# Fitting a nanobody to the strands of CheW

This site on the Clostridial chemotaxis protein CheW posed a problem of mixed chemistry. Its strands set greasy side chains (Ile26, Val95) among acids (Glu3, Glu25, Glu94), with arginines (Arg28, Arg74, Arg97) close by. A binder had to cover the nonpolar patches without stranding a charge or a backbone polar group.

Target sequence: MKEIQVVAFNLAKEEYAIDILAVQEIIRPTAITRVPKAPSYIEGVINLRGNVVPVVNLRHRFGLKEEEQTETSRVIILIINDMKIGITVDNVTEVIRIKEEDIEVPDLSDSLDQRFVQGVGKYNGRLLLLLDLEEILELTT

Starting nanobody: DVQLQESGGGLVQAGGSLRLSCAASGSISRFNMMGWWRQAPGKEREFVARIDQEGRTDLADSVKGRFTISIDSAENTLALQMNRLKPEDTAVYYCFALDKDTYWGQGTQVTVSS

Structure prediction before any mutation:
């Protein structure tokens, strides 16, 4: 029985998940310094223990309505292809295991670019959109 | 507020062993995941090992077969057994714990001499 372990989080009305192997840490929001000429979905950069880390606004990336950060907001620090990138999320719900047999290929024709979602996981009556971080962050050729 | 404290670091000759421990201010059963990262001089912090509440482990390729991670429920500690140490294992080792947030210890120095 093969499982993947994911960090589950919310953006707006939906619950998403990312592979925990990509996650370095989850922090509370800190001051973001905007970067001139950055793509619109880049919120800016943060200082993480002396390292400059770009932060992606997933709401912008997904075409969702922007909202102000709250006390539940988090920044998930990712390591992908040896790069550190933060993503801002509305809240982290939990770390869970999803069996591969409970993951289905999505049909998301109108609401989200299908390339951003690698699967839909079922967990305790919840549906979690498993994200393709490399597609979302434009790290593929 | 969660506090993590590492212990067991020190100087050891190549080929030797060390056992690191990490104590938490409360019960470690509250965390979904615990583990170790390390940072060598001039390098980024890198993953070493992690373990979940069911005892499932994940280790970096560079330490597989040499390092063992475990939870000691009786002592309420996380442990990292490091065998056949190499000079490239020299680093500050950080304990971490994760629930909805990530918590880090202050780090313990491990130095492996040739």
């Amino acid at each position: 029985m093969k499982e993947i372990q994911v960090v589950a989080f919310n953006l707006a009305k939906e619950e998403y998940a990312i592979d925990i192997l990509a996650v370095q840490e989850i922090i509370r929001p800190t001051a973001i310094t905007r970067v001139p000429k950055a793509p619109s979905y880049i919120e800016g950069v943060i200082n993480l223990r002396g390292n400059v880390v770009p932060v992606v606004n997933l709401r912008h990336r997904f075409g969702l309505k922007e909202e102000e950060q709250t006390e539940t907001s988090r920044v998930i620090i990712l390591i992908i292809n040896d790069m550190k990138i933060g993503i801002t999320v509305d809240n982290v719900t939990e770390v869970i295991r999803i069996k591969e047999e409970d993951i289905e290929v999505p049909d998301l024709s109108d609401s989200l670019d299908q390339r951003f979602v690698q699967g839909v996981g079922k967990y305790n009556g919840r549906l979690l959109l498993l994200l393709d971080l490399e597609e979302i962050l434009e790290l593929t050729t | 507020d969660v506090q993590l404290q590492e212990s067991g670091g020190g100087l050891v000759q190549a080929g030797g062993s060390l056992r690191l421990s990490c104590a938490a201010s409360g019960s470690i059963s509250r965390f979904n995941m615990m583990g170790w990262w390390r940072q060598a001089p001039g390098k980024e912090r890198e993953f070493v090992a992690r373990i979940d509440q069911e005892g499932r482990t994940d280790l970096a390729d560079s330490v597989k077969g040499r390092f063992t991670i475990s939870i000691d429920s009786a002592e309420n500690t996380l442990a990292l057994q490091m065998n056949r140490l190499k000079p490239e294992d020299t680093a500050v080792y950080y304990c971490f714990a994760l629930d909805k947030d990530t918590y880090w210890g202050q780090g313990t120095q491990v130095t492996v001499s040739s």

Residues are numbered sequentially along each chain, without an antibody numbering scheme. All structures and outcomes described here were computed from models of the interface, and none was measured.

In the starting model, the nanobody's CDR3 lay along target Glu25 and Ile26, CDR1 met Val95, and CDR2 faced Arg97. Each variant was made from the running best and compared with it.

## Thr102Ile

Thr102Ile, in CDR3, ranked far worse. The threonine had rested against target Glu25 and made two hydrogen bonds to the Ile26 backbone, one from its main chain and one evidently from its hydroxyl. Isoleucine kept the branched shape but lacked the hydroxyl, and the variant could not be placed reliably on the target. The loop may have needed that polar anchor.

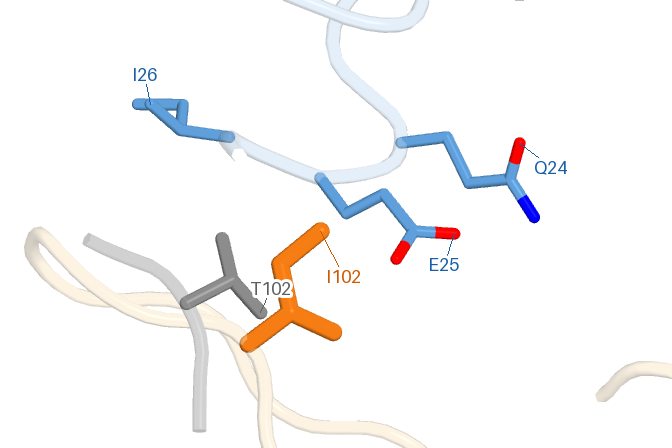
Thr102Ile, with the old side chain in gray, the new one in orange, and target Gln24, Glu25 and Ile26 in blue. Each close-up shows one of several predicted models, with close polar atoms joined by dashes; some don't hold up in repeat predictions, and the text doesn't count them.

## Thr102Leu

Thr102Leu also ranked far lower, and gave no trustworthy binding mode. Leucine branches farther from the backbone than isoleucine, but was equally unable to hydrogen-bond to target Ile26 through its side chain. Moving the branch point was no remedy.

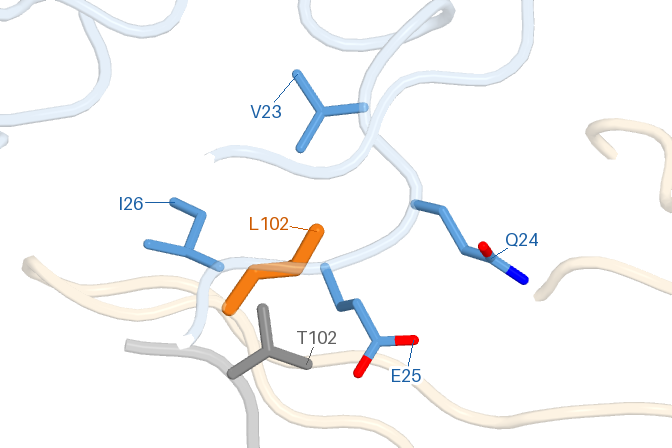
Thr102Leu beside target Val23, Gln24, Glu25 and Ile26.

## Asp101Glu

Asp101Glu, in CDR3, was predicted to bind better and became the running best. Both acids formed salt bridges with target Arg28 and Arg74, so the partners did not change. Glutamate's extra methylene plausibly let the carboxylate reach them with less strain.

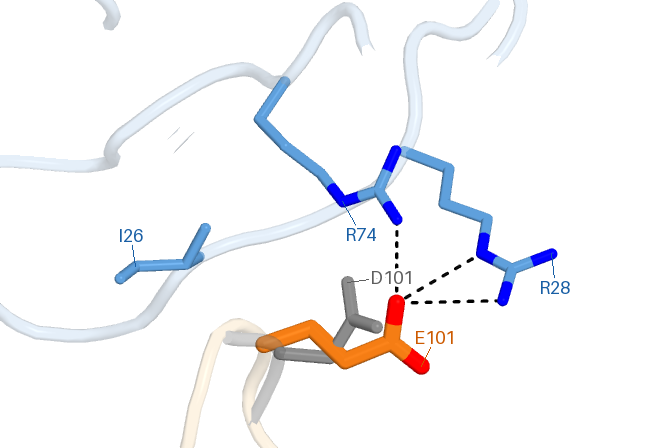
Asp101Glu with target Ile26, Arg28 and Arg74.

## Thr102Phe

On the Glu101 background, Thr102Phe was a far poorer predicted binder. An aromatic ring replaced the hydroxyl that had served the backbone of target Ile26, and the docking again became uncertain. All three swaps here added nonpolar bulk as they removed the hydroxyl, so crowding and the lost bond were both possible causes.

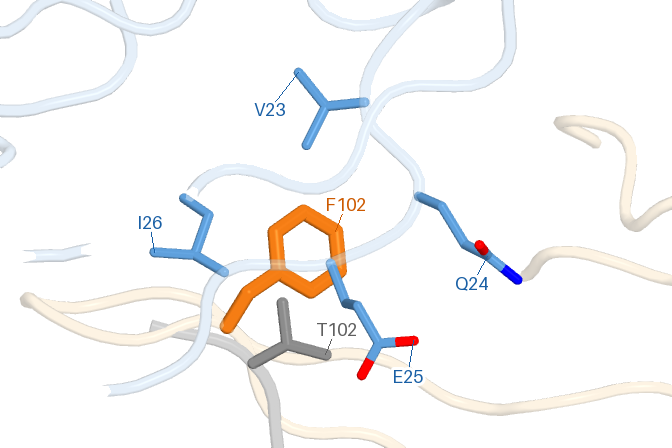
Thr102Phe near target Val23, Gln24, Glu25 and Ile26.

## Lys100Pro

Lys100Pro was predicted to destabilize the complex severely. This CDR3 lysine had hydrogen-bonded to the backbone of target Thr93, whereas proline offered only a nonpolar contact with Val92. Proline also lacks an amide hydrogen and restricts the main chain, which may have disturbed the neighboring binder residues Glu101 and Thr102.

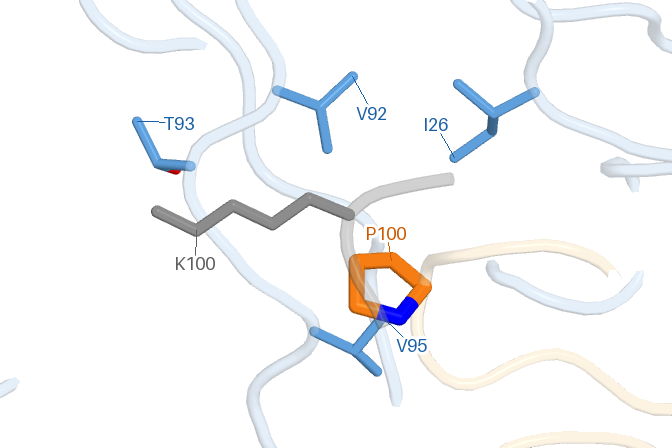
Lys100Pro with target Ile26, Val92, Thr93 and Val95.

## Arg56Thr

Arg56Thr, in CDR2, left the ranking essentially unchanged and was not kept. The arginine had formed a salt bridge with target Glu3, but also lay against the like-charged Arg97. Threonine merely grazed Arg97. Losing an attraction and a repulsion together may have come out even.

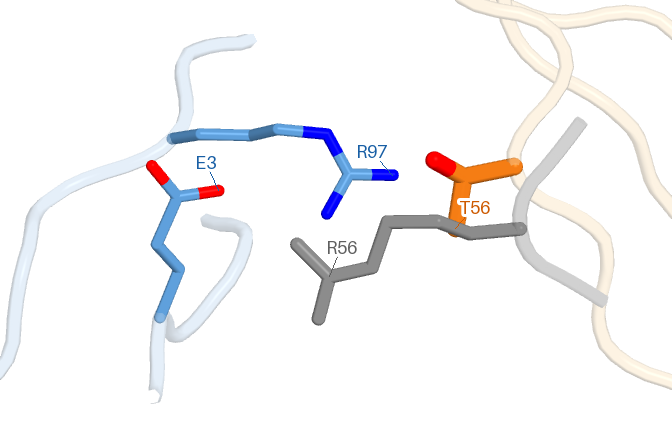
Arg56Thr with target Glu3 and Arg97.

## Asp58Leu

Asp58Leu ranked worse. The CDR2 aspartate had only brushed Leu21 on a target helix, and leucine got no more purchase on it. Elsewhere, binder Glu101 gained contact with target Ile26. These contacts did not explain the decline.

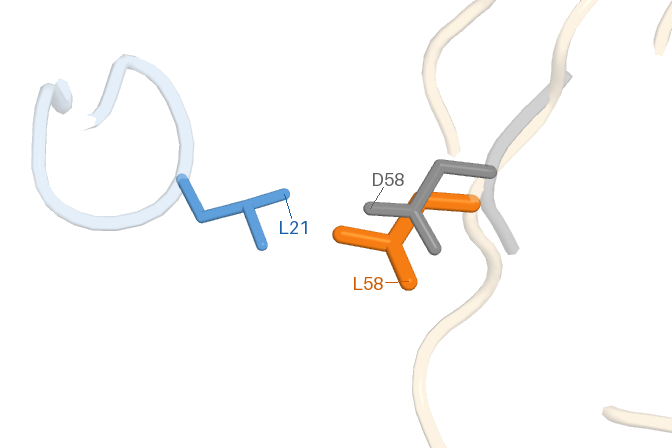
Asp58Leu beside target Leu21.

## Asn32Asp

Asn32Asp, in CDR1, was predicted to stabilize the complex and joined Glu101 in the running best. Asparagine had simply leaned on target Val95. Aspartate kept that contact and added a hydrogen bond to the Val95 backbone. A carboxylate is a strong acceptor for a backbone amide, which probably accounted for the gain.

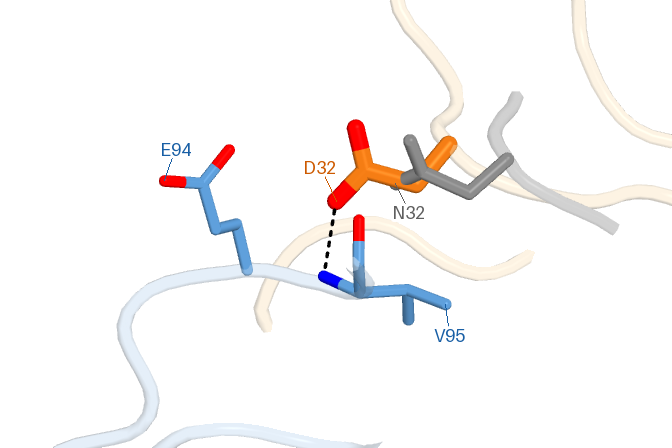
Asn32Asp with target Glu94 and Val95.

## Leu98Glu

Leu98Glu ranked far lower. This CDR3 leucine had nestled against both Ile26 and Val95 of the target, and with glutamate no dependable arrangement emerged. Burying a carboxylate against two hydrocarbon side chains would cost it its water and offer nothing in return.

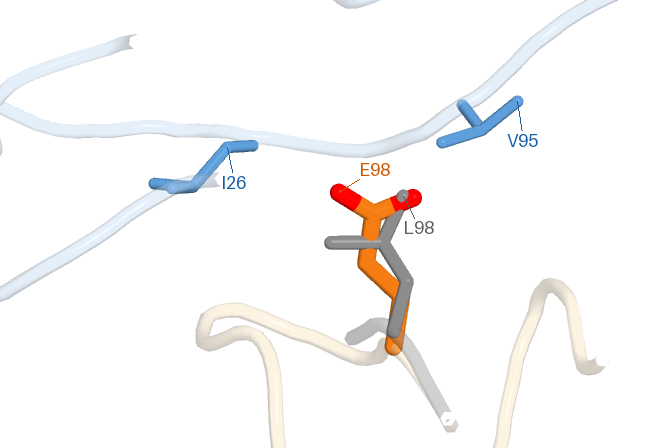
Leu98Glu laid onto the earlier design's pose, with target Ile26 and Val95.

## Leu98Ile

Leu98Ile ranked about level with the running best, so leucine stayed. Isoleucine touched target Ile26 and Val95 more lightly. Meanwhile binder Arg50 settled against target Ile20, and binder Asp32 came near the like-charged target Glu94. The patch seemed to tolerate a different shape with the same size and nonpolar character.

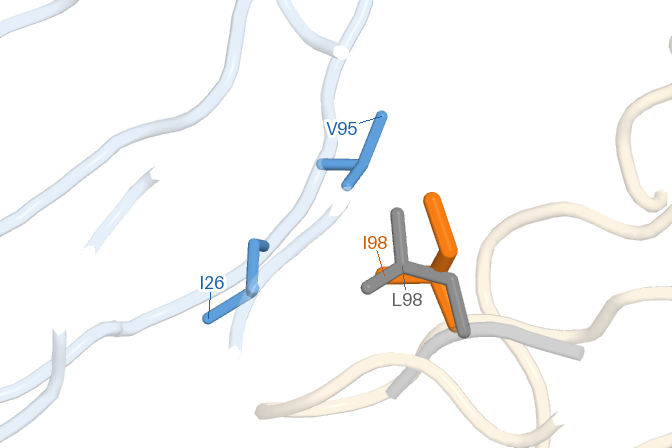
Leu98Ile with target Ile26 and Val95.

## Arg56Thr + Asp58Glu

Arg56Thr + Asp58Glu made no appreciable difference to predicted binding, and neither swap was carried forward. Thr56 gave up the salt bridge to target Glu3, but this time lay against Arg97 and hydrogen-bonded to it. Glu58 reached target Leu21, where aspartate had held no lasting contact in the running best. The new contacts apparently did no more than replace what was lost.

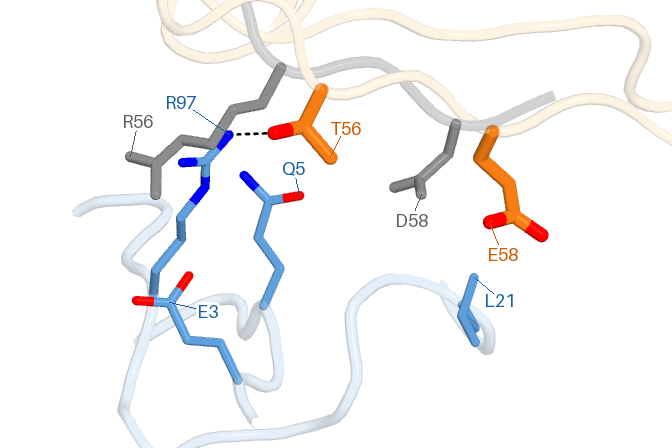
Arg56Thr + Asp58Glu with target Glu3, Gln5, Leu21 and Arg97.

## Glu101Lys

Glu101Lys was predicted to bind far worse. Glutamate had lain along target Arg28 and paired with both it and Arg74. Lysine would bring a positive charge to those two arginines, and repulsion was the likely reason the complex could no longer be modelled with confidence.

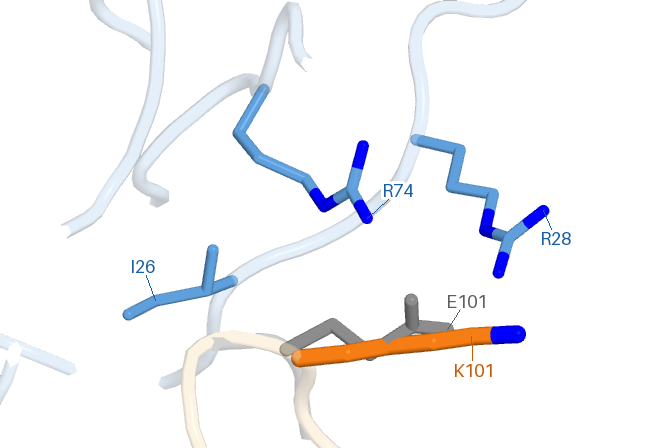
Glu101Lys laid onto the earlier design's pose, with target Ile26, Arg28 and Arg74.

## Arg50Gln + Glu101Tyr

Arg50Gln + Glu101Tyr ranked far worse and yielded no convincing placement. Arg50, in CDR2, had only skimmed target Gln5, Ile20 and Leu21, while Glu101 had held the salt bridges to Arg28 and Arg74. Tyrosine can stack on arginine but cannot balance its charge. That made position 101 the likelier cause, though the swaps were not tested separately.

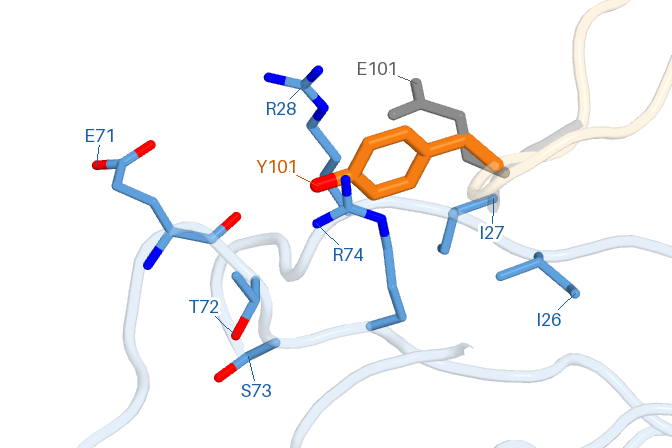
Glu101Tyr laid onto the earlier design's pose, near target Ile26, Arg28, Glu71 and Arg74.

## Leu98Val + Glu101Trp

With Leu98Val + Glu101Trp, the ranking fell steeply and the binding mode was again unresolved. Valine shortened the side chain that had covered target Ile26 and Val95, and tryptophan put a large neutral ring in place of the acid serving Arg28 and Arg74. Either could have hurt, although every variant lacking an acid at 101 had fared very poorly.

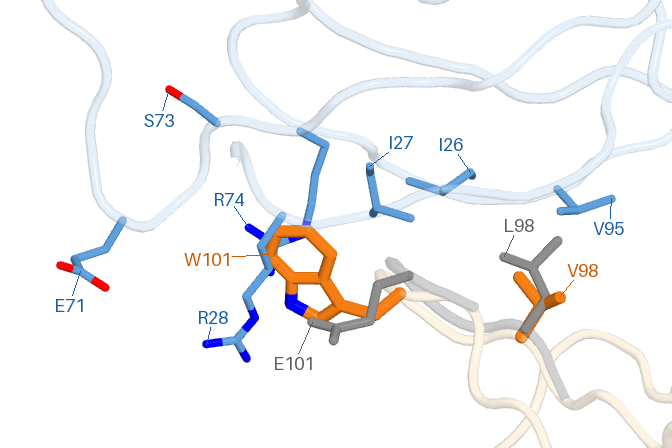
Leu98Val + Glu101Trp laid onto the earlier design's pose, near target Ile26, Arg28, Arg74 and Val95.

## Arg56Gly

Arg56Gly ranked neither higher nor lower to any real degree, and was set aside. Glycine lost the salt bridge to target Glu3 and kept only a glancing contact with Arg97. As with threonine, the result suggested that the arginine's favorable and unfavorable interactions roughly cancelled.

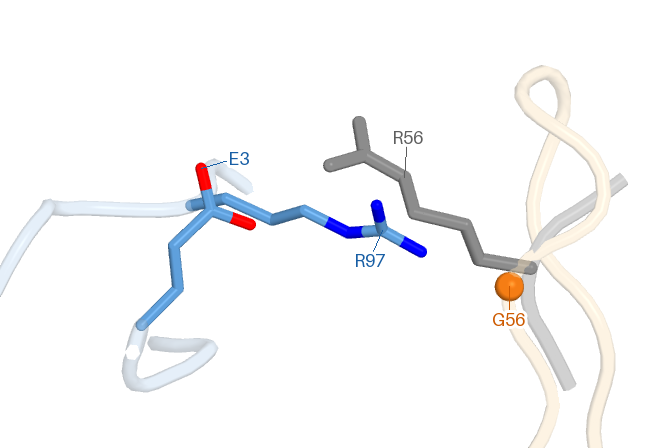
Arg56Gly with target Glu3 and Arg97.

## Asp32Asn + Asp52Gly

Asp32Asn + Asp52Gly was a poorer predicted binder. Asn32 still touched target Val95 but lost the hydrogen bond to its backbone, and Gly52, in CDR2, gave up the salt bridge to target Arg97 with nothing to replace it. Because the reversion at 32 undid an earlier gain, the cost of losing Asp52 could not be read separately.

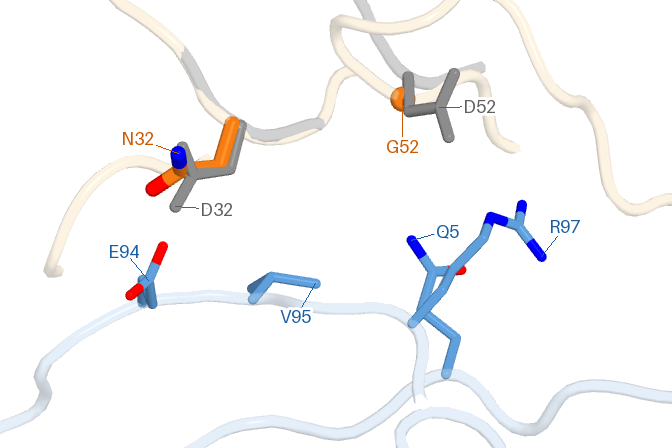
Asp32Asn + Asp52Gly with target Gln5, Glu94, Val95 and Arg97.

## Met33Val + Arg56Trp

Met33Val + Arg56Trp ranked higher and became the running best. In CDR1, methionine had made only faint contact with target Gln5, Ile20 and Val95, whereas valine sat firmly on Val95. Trp56 lost the Glu3 salt bridge but lay across target Gln5 and Arg97, and binder Arg50 closed in on target Ile20. An indole can cover an arginine without repelling it, offering surface that threonine and glycine lacked. Both swaps plausibly helped, but neither was tested alone.

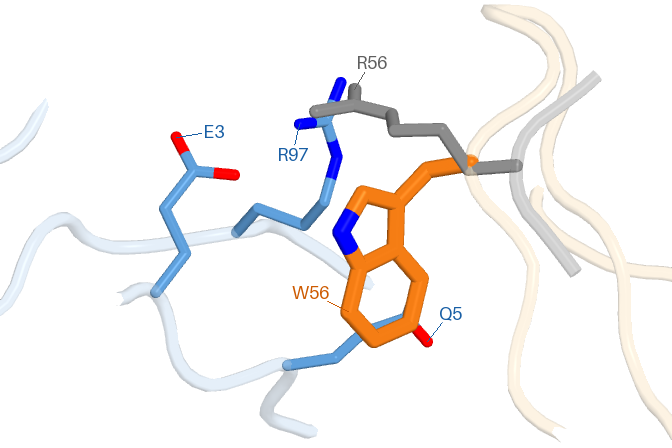
Arg56Trp with target Glu3, Gln5 and Arg97.

## The resulting design

The best design overall carried Asn32Asp + Met33Val + Arg56Trp + Asp101Glu. It ranked far better than the start, and its interface was predicted with confidence.

Final nanobody: DVQLQESGGGLVQAGGSLRLSCAASGSISRFDVMGWWRQAPGKEREFVARIDQEGWTDLADSVKGRFTISIDSAENTLALQMNRLKPEDTAVYYCFALDKETYWGQGTQVTVSS

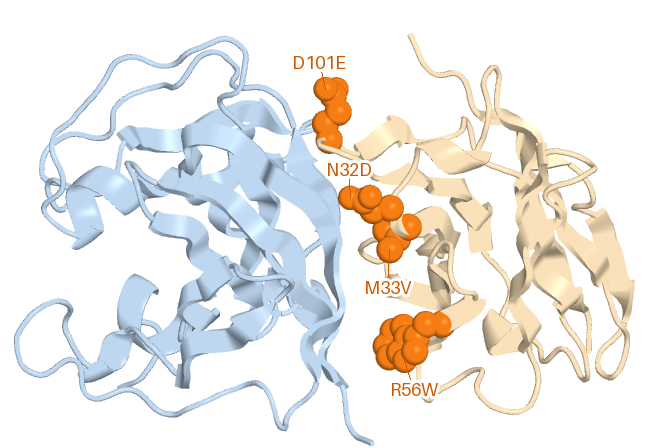
The whole final complex, with the target in pale blue, the binder in pale orange, and the side chains that differ from the start as orange spheres.

## What this target wants from a binder

The predictions leaned most heavily on CDR3. They favored a leucine-sized hydrophobe at 98 over target Ile26 and Val95, and lysine rather than proline at 100, where it bonded to the target's Thr93 backbone and, through its own main chain, to Arg74. Position 101 called for an acid, preferably glutamate, facing target Arg28 and Arg74. At 102, threonine's small polar side chain suited the backbone of target Ile26.

Around target Val95, the models favored aspartate at binder position 32 to accept a backbone hydrogen bond. Valine at 33 and tryptophan at 56 were favored as a pair, the latter covering target Arg97 while binder Asp52 and Glu54 paired with its charge. The nanobody's framework supplied further contacts that were never varied: Trp37 on target Gln24 and Ile79, Glu44 with Lys84, and Trp104 on Glu25.

The predictions argued against larger hydrophobes at 102, proline at 100, an acid at 98, a positive charge at 101 and, less strongly, leucine at 58. Aromatics at 101 also looked unfavorable, though they were tried only alongside other swaps.